Changing a nanobody against a sigma-70 domain protein

The starting design is a nanobody modelled against an RNA polymerase sigma-70 domain-containing protein from the Patescibacteria group, resting mainly on the target's helices. Every structure and every effect on binding described here is a computer prediction, and none has been measured.

Target sequence: MVTDEKKLVEKYKTEKYRLSHLQPRYLEVFEYRTGIVDGDSHTQKETGKKFGISSTRAAQLEARVKYELEQL

Starting nanobody: QVQLVESGGGLVQPGGSLRLSCAASGFTLSSYSMGWFRQDPGKEREFVAALSASGGVTAYADSVKGRFTISRDNAKNTLYLQMNNPKPEDTAVYYCARGDGPEPLADPNDMAYWGQGTQVTVSS

Modelled complex:
């Protein structure tokens, strides 16, 4: 059974080349939070700490990537 | 005139459920992203959940993921927050808010309009 997040990550990997209009930080945050970087997903708090941003900002950057993926 | 009116707050037992409503007027709910936020006295408003204008993209704070669900009923122009398995730390005033565009937002400072809030108290 494929989870909704697994489906989203697969779409991202296929369509990443179409997301070049987003600042690189958006993609970096999404990749870290969802586990693309190291195989493990991370919390918004852990992600915020890694990138020097708030957990709220991390959530917003991830949500923007999800939104852009849905528009494709 | 844009208005957002929250309702459905009250006292709930841990492990129970509660559904908050946000009746929107002055705009079509499906034209803008929407969000739920919460606030303890003396603290800043905290992101809870967001929904894109299309309704296809949701975002949740880590602390509520898997327990709370944002949804809407376009026919009633009403946004919902279903709160399952609430915990004492979920006690707060809950606010409905509207963005200025279709993308989901999590930063309270980016929200254009706010409701008055509804109190949720989870007994300990």

Residues are numbered sequentially along each chain, not by an antibody scheme. The binder's CDR3 loop lies across the target's Gln60, Ala63, Arg64 and Tyr67, while CDR2 meets the target's Lys66 and Glu70. From the framework, binder Tyr60 and Asp62 hold target Gln44, and binder Phe47 touches target Ala59. This design is the first lead, and all changes are made in the binder.

1. What do T58D in CDR2 and P104F in CDR3 do together? Predicted affinity falls sharply. In the current lead, binder Thr58 makes a backbone hydrogen bond to target Lys66, and binder Pro104 sits against target Ala63 and Tyr67. The variant has no reliable pose. Swapping a compact, rigid proline for a bulky aromatic residue may disturb the loop, though the new charge at 58 could also matter.

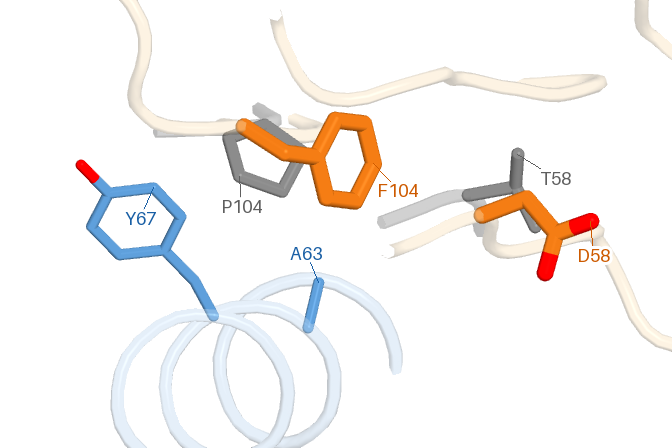
P104F and T58D near target Ala63 and Tyr67, with old side chains in gray, new ones in orange and target residues in blue. The close-ups each come from a single predicted structure, whose polar contacts are dashed; the description keeps to bonds found in a majority of the models.

2. How does T58R fare with D107I in CDR3? The modelled interface improves greatly, and both changes are kept. Binder Ile107 retains the aspartate's backbone hydrogen bond to target Gln60 and adds packing against that residue and target Arg57. Binder Arg58 gives up the bond to target Lys66 and finds no lasting partner, and binder Glu103 loses its salt bridge to target Arg64. The nonpolar surface at 107 is the likelier source of the gain, although it is not tested alone.

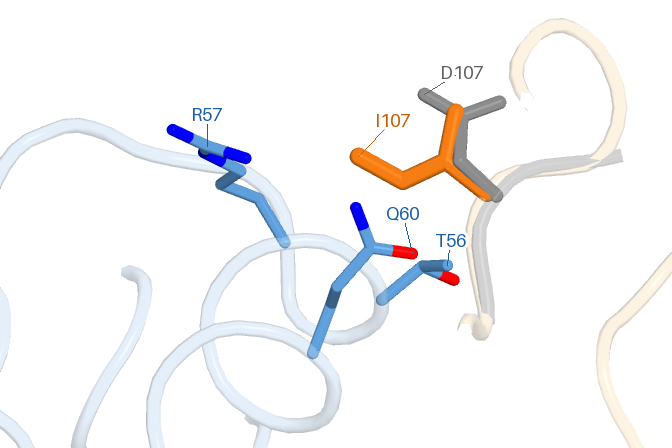
D107I beside target Thr56, Arg57 and Gln60.

3. What follows from A106S and D110R, both in CDR3? The variant is predicted to bind far more weakly. Binder Ala106 and Asp110 both hydrogen-bond to target Gln60 in the current lead, the alanine through a backbone bond, but the variant cannot be placed with confidence. A hydroxyl at a packing position or the charge reversal at 110 could be responsible.

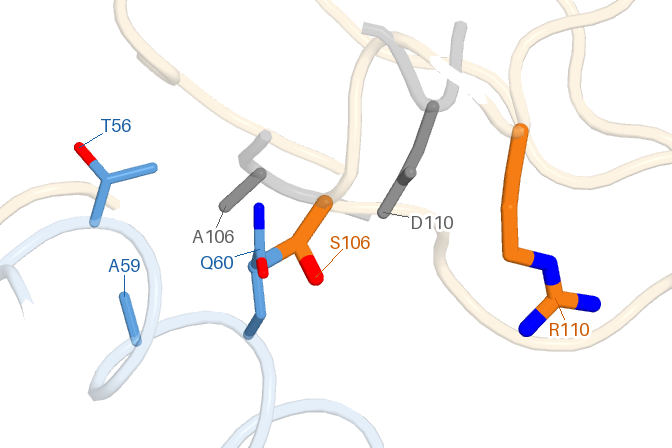
A106S and D110R with target Thr56, Ala59 and Gln60.

4. What about G56R in CDR2 with M111L in CDR3? The result is a predicted loss. Binder Arg56 forms a salt bridge with target Glu70, which the glycine only grazed, and neither residue at 111 holds the target. Elsewhere, binder Asp62 pairs with target Arg33 but leaves Thr43, binder Leu105 leaves target Gln60, and binder Lys65 nears the like-charged target Lys66. These shifts may outweigh the new salt bridges.

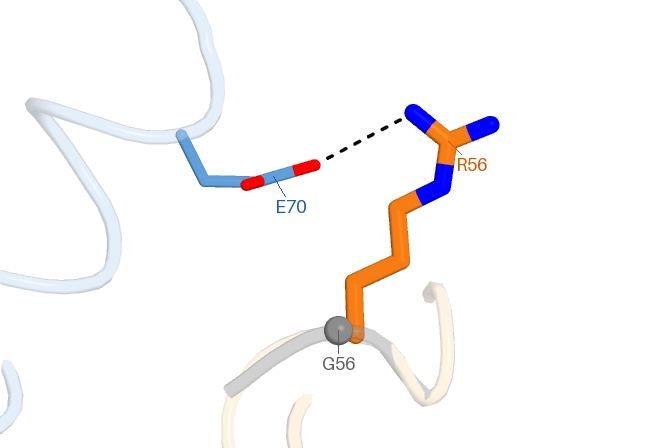
G56R next to target Glu70.

5. How does the design respond to P104T and L105T in CDR3? The modelled interface deteriorates badly. Binder Pro104 had rested on target Ala63 and Tyr67, and binder Leu105 on target Gln60. With two threonines, no dependable pose emerges, perhaps because the loop loses both rigidity and nonpolar surface.

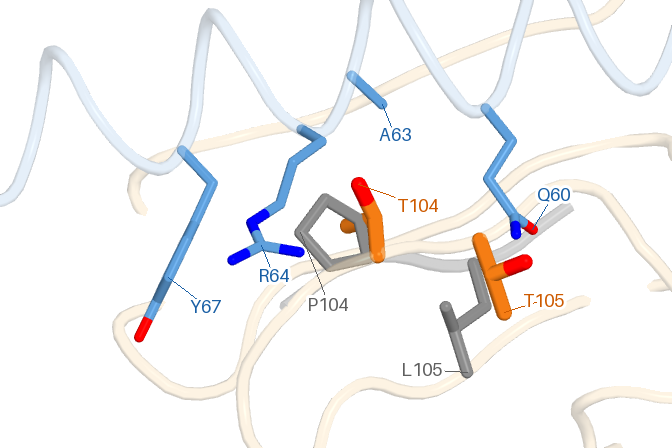
P104T and L105T laid onto the earlier design's pose, with target Gln60, Ala63, Arg64 and Tyr67.

6. And if the same positions receive P104A and L105V? This variant is expected to be a much weaker binder, and its placement is again uncertain. Both replacements are nonpolar, so added polarity cannot explain both this trial and the previous one. The shape of the proline or the reach of the leucine probably matters.

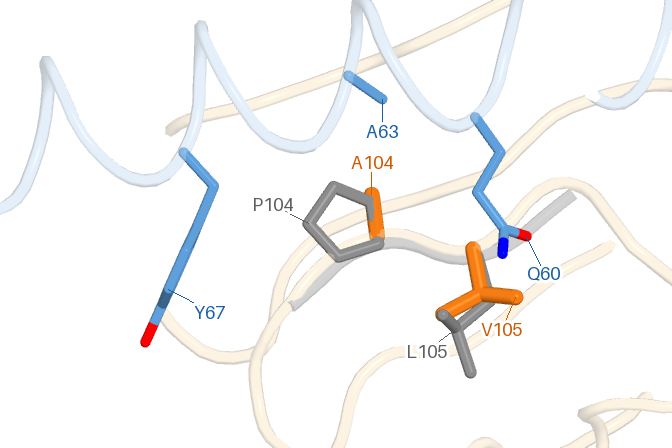
P104A and L105V laid onto the earlier design's pose, with target Gln60, Ala63 and Tyr67.

7. What comes of R58A with A106L? Predicted affinity rises steeply, and this becomes the current lead. Binder Leu106 keeps the alanine's contacts with target Gln60 and extends to target Ala59, while binder Phe47 shifts from Ala59 to target Thr56. Binder Ala58 settles against target Val2, where the arginine had no steady partner, and binder Gly56 gains a backbone-to-backbone hydrogen bond with target Thr3. Better nonpolar fit at either site could account for the gain.

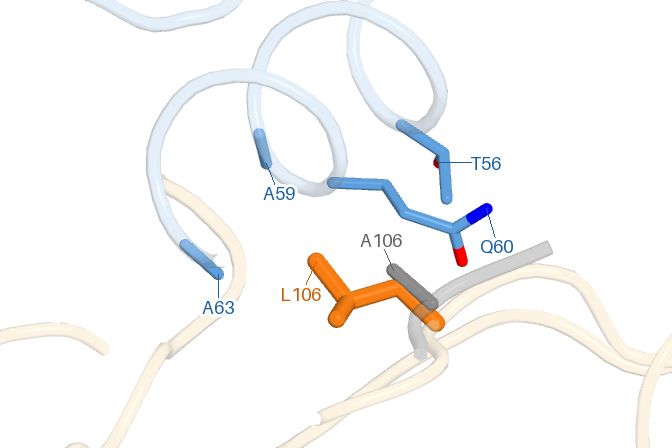
A106L among target Thr56, Ala59, Gln60 and Ala63.

8. What happens when G56R is paired with L106V? The design is predicted to bind more tightly, so both changes carry forward. Binder Arg56 preserves the backbone bond to target Thr3 and packs against target Glu70, this time without a salt bridge. Binder Val106 keeps the leucine's contacts and adds target Thr56, suggesting that a short, branched side chain fits well. Binder Pro104 gains a backbone bond to target Gln60, though binder Ser52 and Val57 draw away from target Tyr67. Since G56R was also part of trial 4, its value may depend on its surroundings, or the valine may supply the gain.

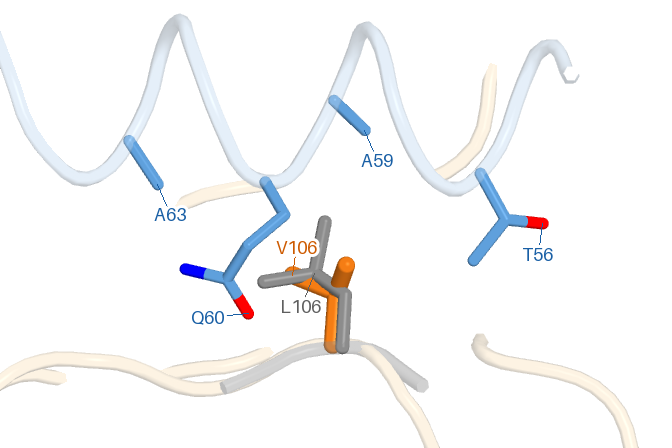
L106V among target Thr56, Ala59, Gln60 and Ala63.

9. Where do G55Q in CDR2 and P104L take the design? Predicted affinity falls. Binder Gln55, like the glycine, only brushes target Met1 and Val2. Binder Leu104 keeps the backbone bond to target Gln60 but rests on target Ala63 in place of Tyr67. Binder Glu103 and Val106 lose packing on target Arg64 and Thr56 respectively, and new CDR2 contacts apparently do not compensate.

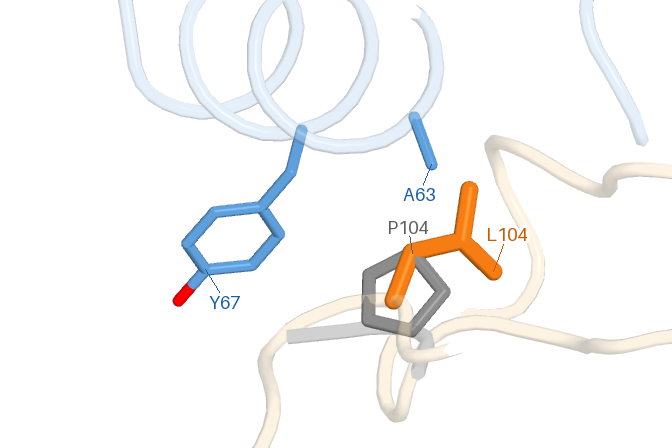
P104L beside target Ala63 and Tyr67.

10. What is the effect of S52G in CDR2 with P104V? The modelled interface deteriorates. Binder Gly52 loses the serine's faint touch on target Tyr67, and binder Val104 trades Tyr67 for target Ala63 while keeping the bond to Gln60. Less cover on the tyrosine ring, or looser loops, may be the cost, despite a new backbone bond from binder Gly55 to target Val2.

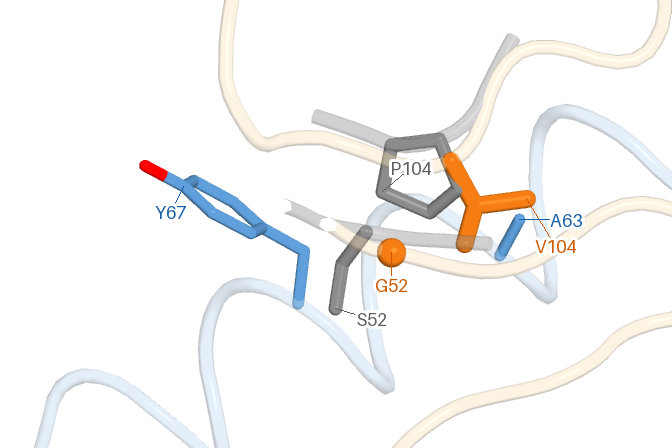
P104V and S52G with target Ala63 and Tyr67.

11. How do R56M and V106N turn out? They bring a large predicted loss, with no trustworthy pose. Methionine removes the binder's positive charge beside target Glu70, and asparagine puts a polar amide where valine fitted against target Thr56, Ala59 and Gln60. The latter echoes the serine of trial 3, but neither polar residue is tried alone.

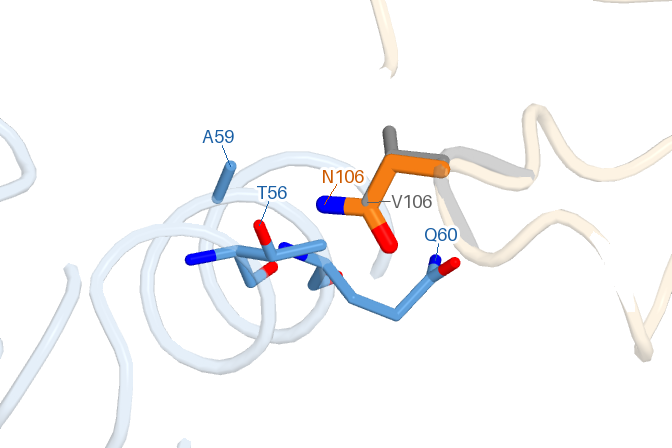
V106N laid onto the earlier design's pose, with target Thr56, Ala59 and Gln60.

12. What does G55M do alongside P104F? The variant is predicted to bind much more weakly. Binder Met55 gains a backbone bond to target Val2, and binder Phe104 touches both target Ala63 and Tyr67 while still bonding to Gln60. However, binder Pro102 leaves target Tyr67 and binder Val106 leaves target Thr56. The contacts do not readily explain so large a drop, and the loop may depend on the backbone shape that proline imposes.

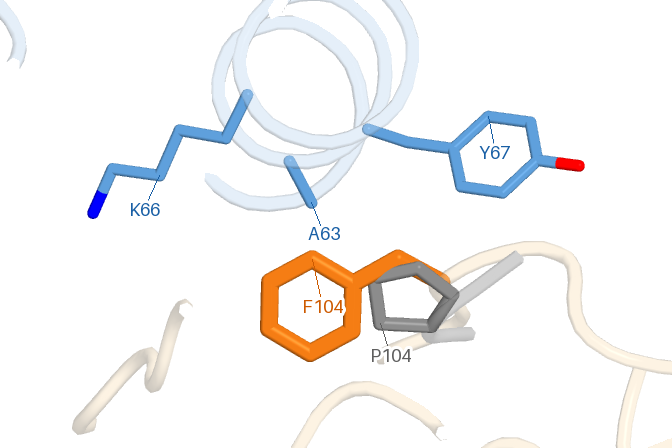
P104F near target Ala63, Lys66 and Tyr67.

13. What results from R56S and V57H in CDR2? Predicted affinity drops steeply. In the current lead, binder Arg56 lies against target Glu70, and binder Val57 against target Lys66 and Glu70. The variant has no well-defined pose. Serine may be too short to replace the arginine, or histidine too bulky and polar for the valine's place.

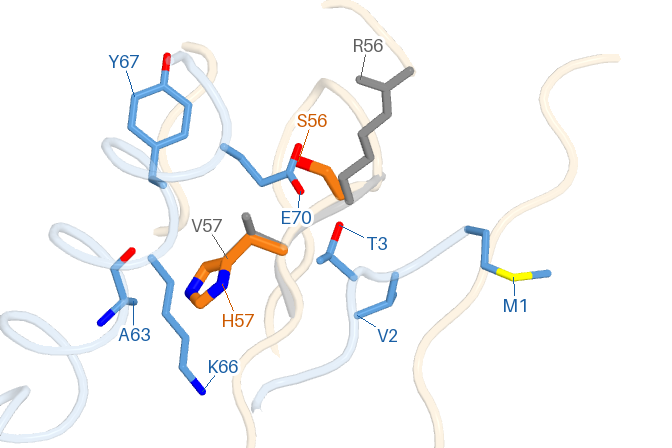
R56S and V57H laid onto the earlier design's pose, with target Met1, Val2, Thr3, Lys66, Tyr67 and Glu70.

14. How does A58K combine with E103D in CDR3? The modelled interface deteriorates markedly. Binder Lys58 gives up the alanine's packing on target Val2 and merely grazes target Lys66, and binder Arg56 loses its backbone bond to target Thr3. The shorter binder Asp103 still touches target Tyr67 but no longer reaches Arg64. Side-chain length may matter at both positions.

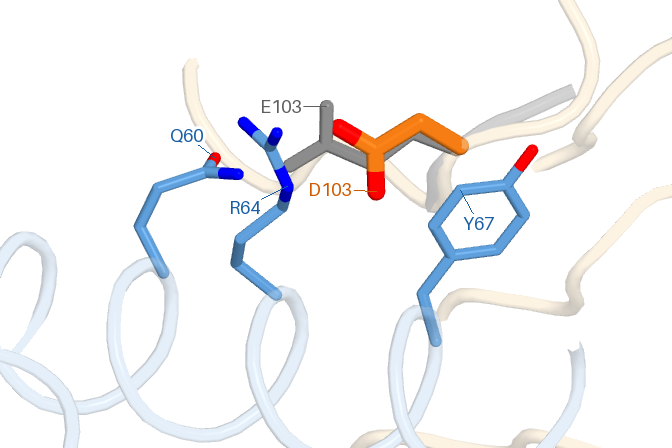
E103D with target Gln60, Arg64 and Tyr67.

15. What do G101L and V106A in CDR3 bring? The design is expected to be a far weaker binder. Neither residue at 101 holds the target. Binder Ala106 keeps the backbone bond to target Gln60 but loses the packing on Thr56, Ala59 and Gln60, and binder Pro104 loses its own bond to Gln60. A restored salt bridge between binder Glu103 and target Arg64 does not make up the difference. Alanine probably underfills the site, though replacing a flexible glycine could also strain the loop.

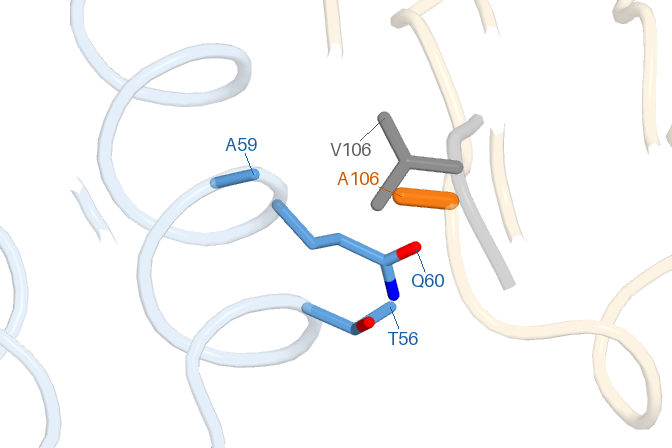
V106A beside target Thr56, Ala59 and Gln60.

16. What happens with P102I and P104T in CDR3? The predicted loss is large, and the pose is unresolved. Both binder prolines had rested on target Tyr67. Replacing them plausibly loosens the loop that presents them to the aromatic ring.

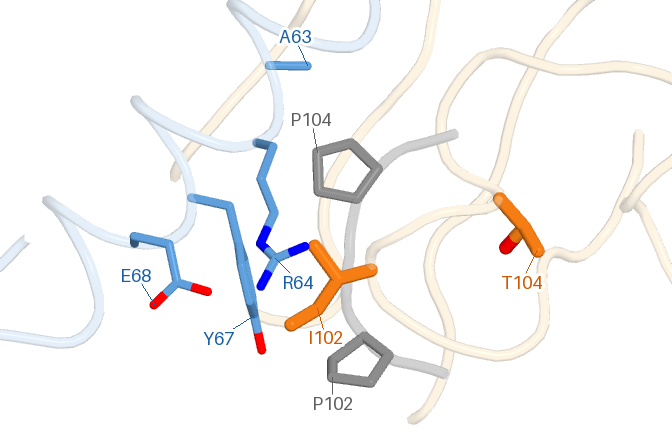
P102I and P104T laid onto the earlier design's pose, with target Ala63, Arg64, Tyr67 and Glu68.

The best design is the one from trial 8, which differs from the start by G56R, T58A, A106V and D107I. Its interface is modelled with confidence, and it is predicted to bind far more tightly than the starting nanobody.

Final sequence: QVQLVESGGGLVQPGGSLRLSCAASGFTLSSYSMGWFRQDPGKEREFVAALSASGRVAAYADSVKGRFTISRDNAKNTLYLQMNNPKPEDTAVYYCARGDGPEPLVIPNDMAYWGQGTQVTVSS

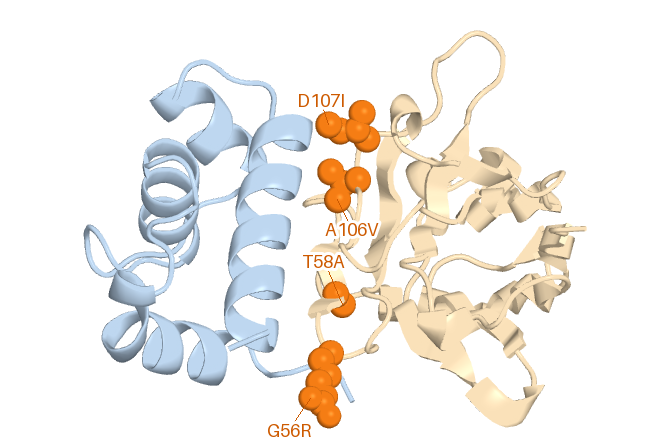
The final complex, with the target in pale blue, the binder in pale orange and the side chains that differ from the start as orange spheres.

What, then, does this target want? Because the changes come in pairs, each preference is an inference. Around the target's Thr56, Ala59 and Gln60, the predictions favor branched nonpolar side chains, binder Val106 and Ile107, with backbone hydrogen bonds anchoring CDR3 to Gln60. At target Tyr67 they favor binder Pro102 and Pro104, with Glu103 long enough to reach target Arg64. In CDR2 they favor a small Ala58 against target Val2, Val57 against target Lys66 and Glu70, and, less certainly, Arg56 spanning target Thr3 and Glu70. The framework's Tyr60 and Asp62 hold target Gln44 in both the starting and final designs, but are never varied.

The predictions argue against replacing binder Pro104, since every variant without it fares worse, and against polar or undersized residues at 106. They also give little reason to chase salt bridges, as several variants gain one and still have lower predicted affinity.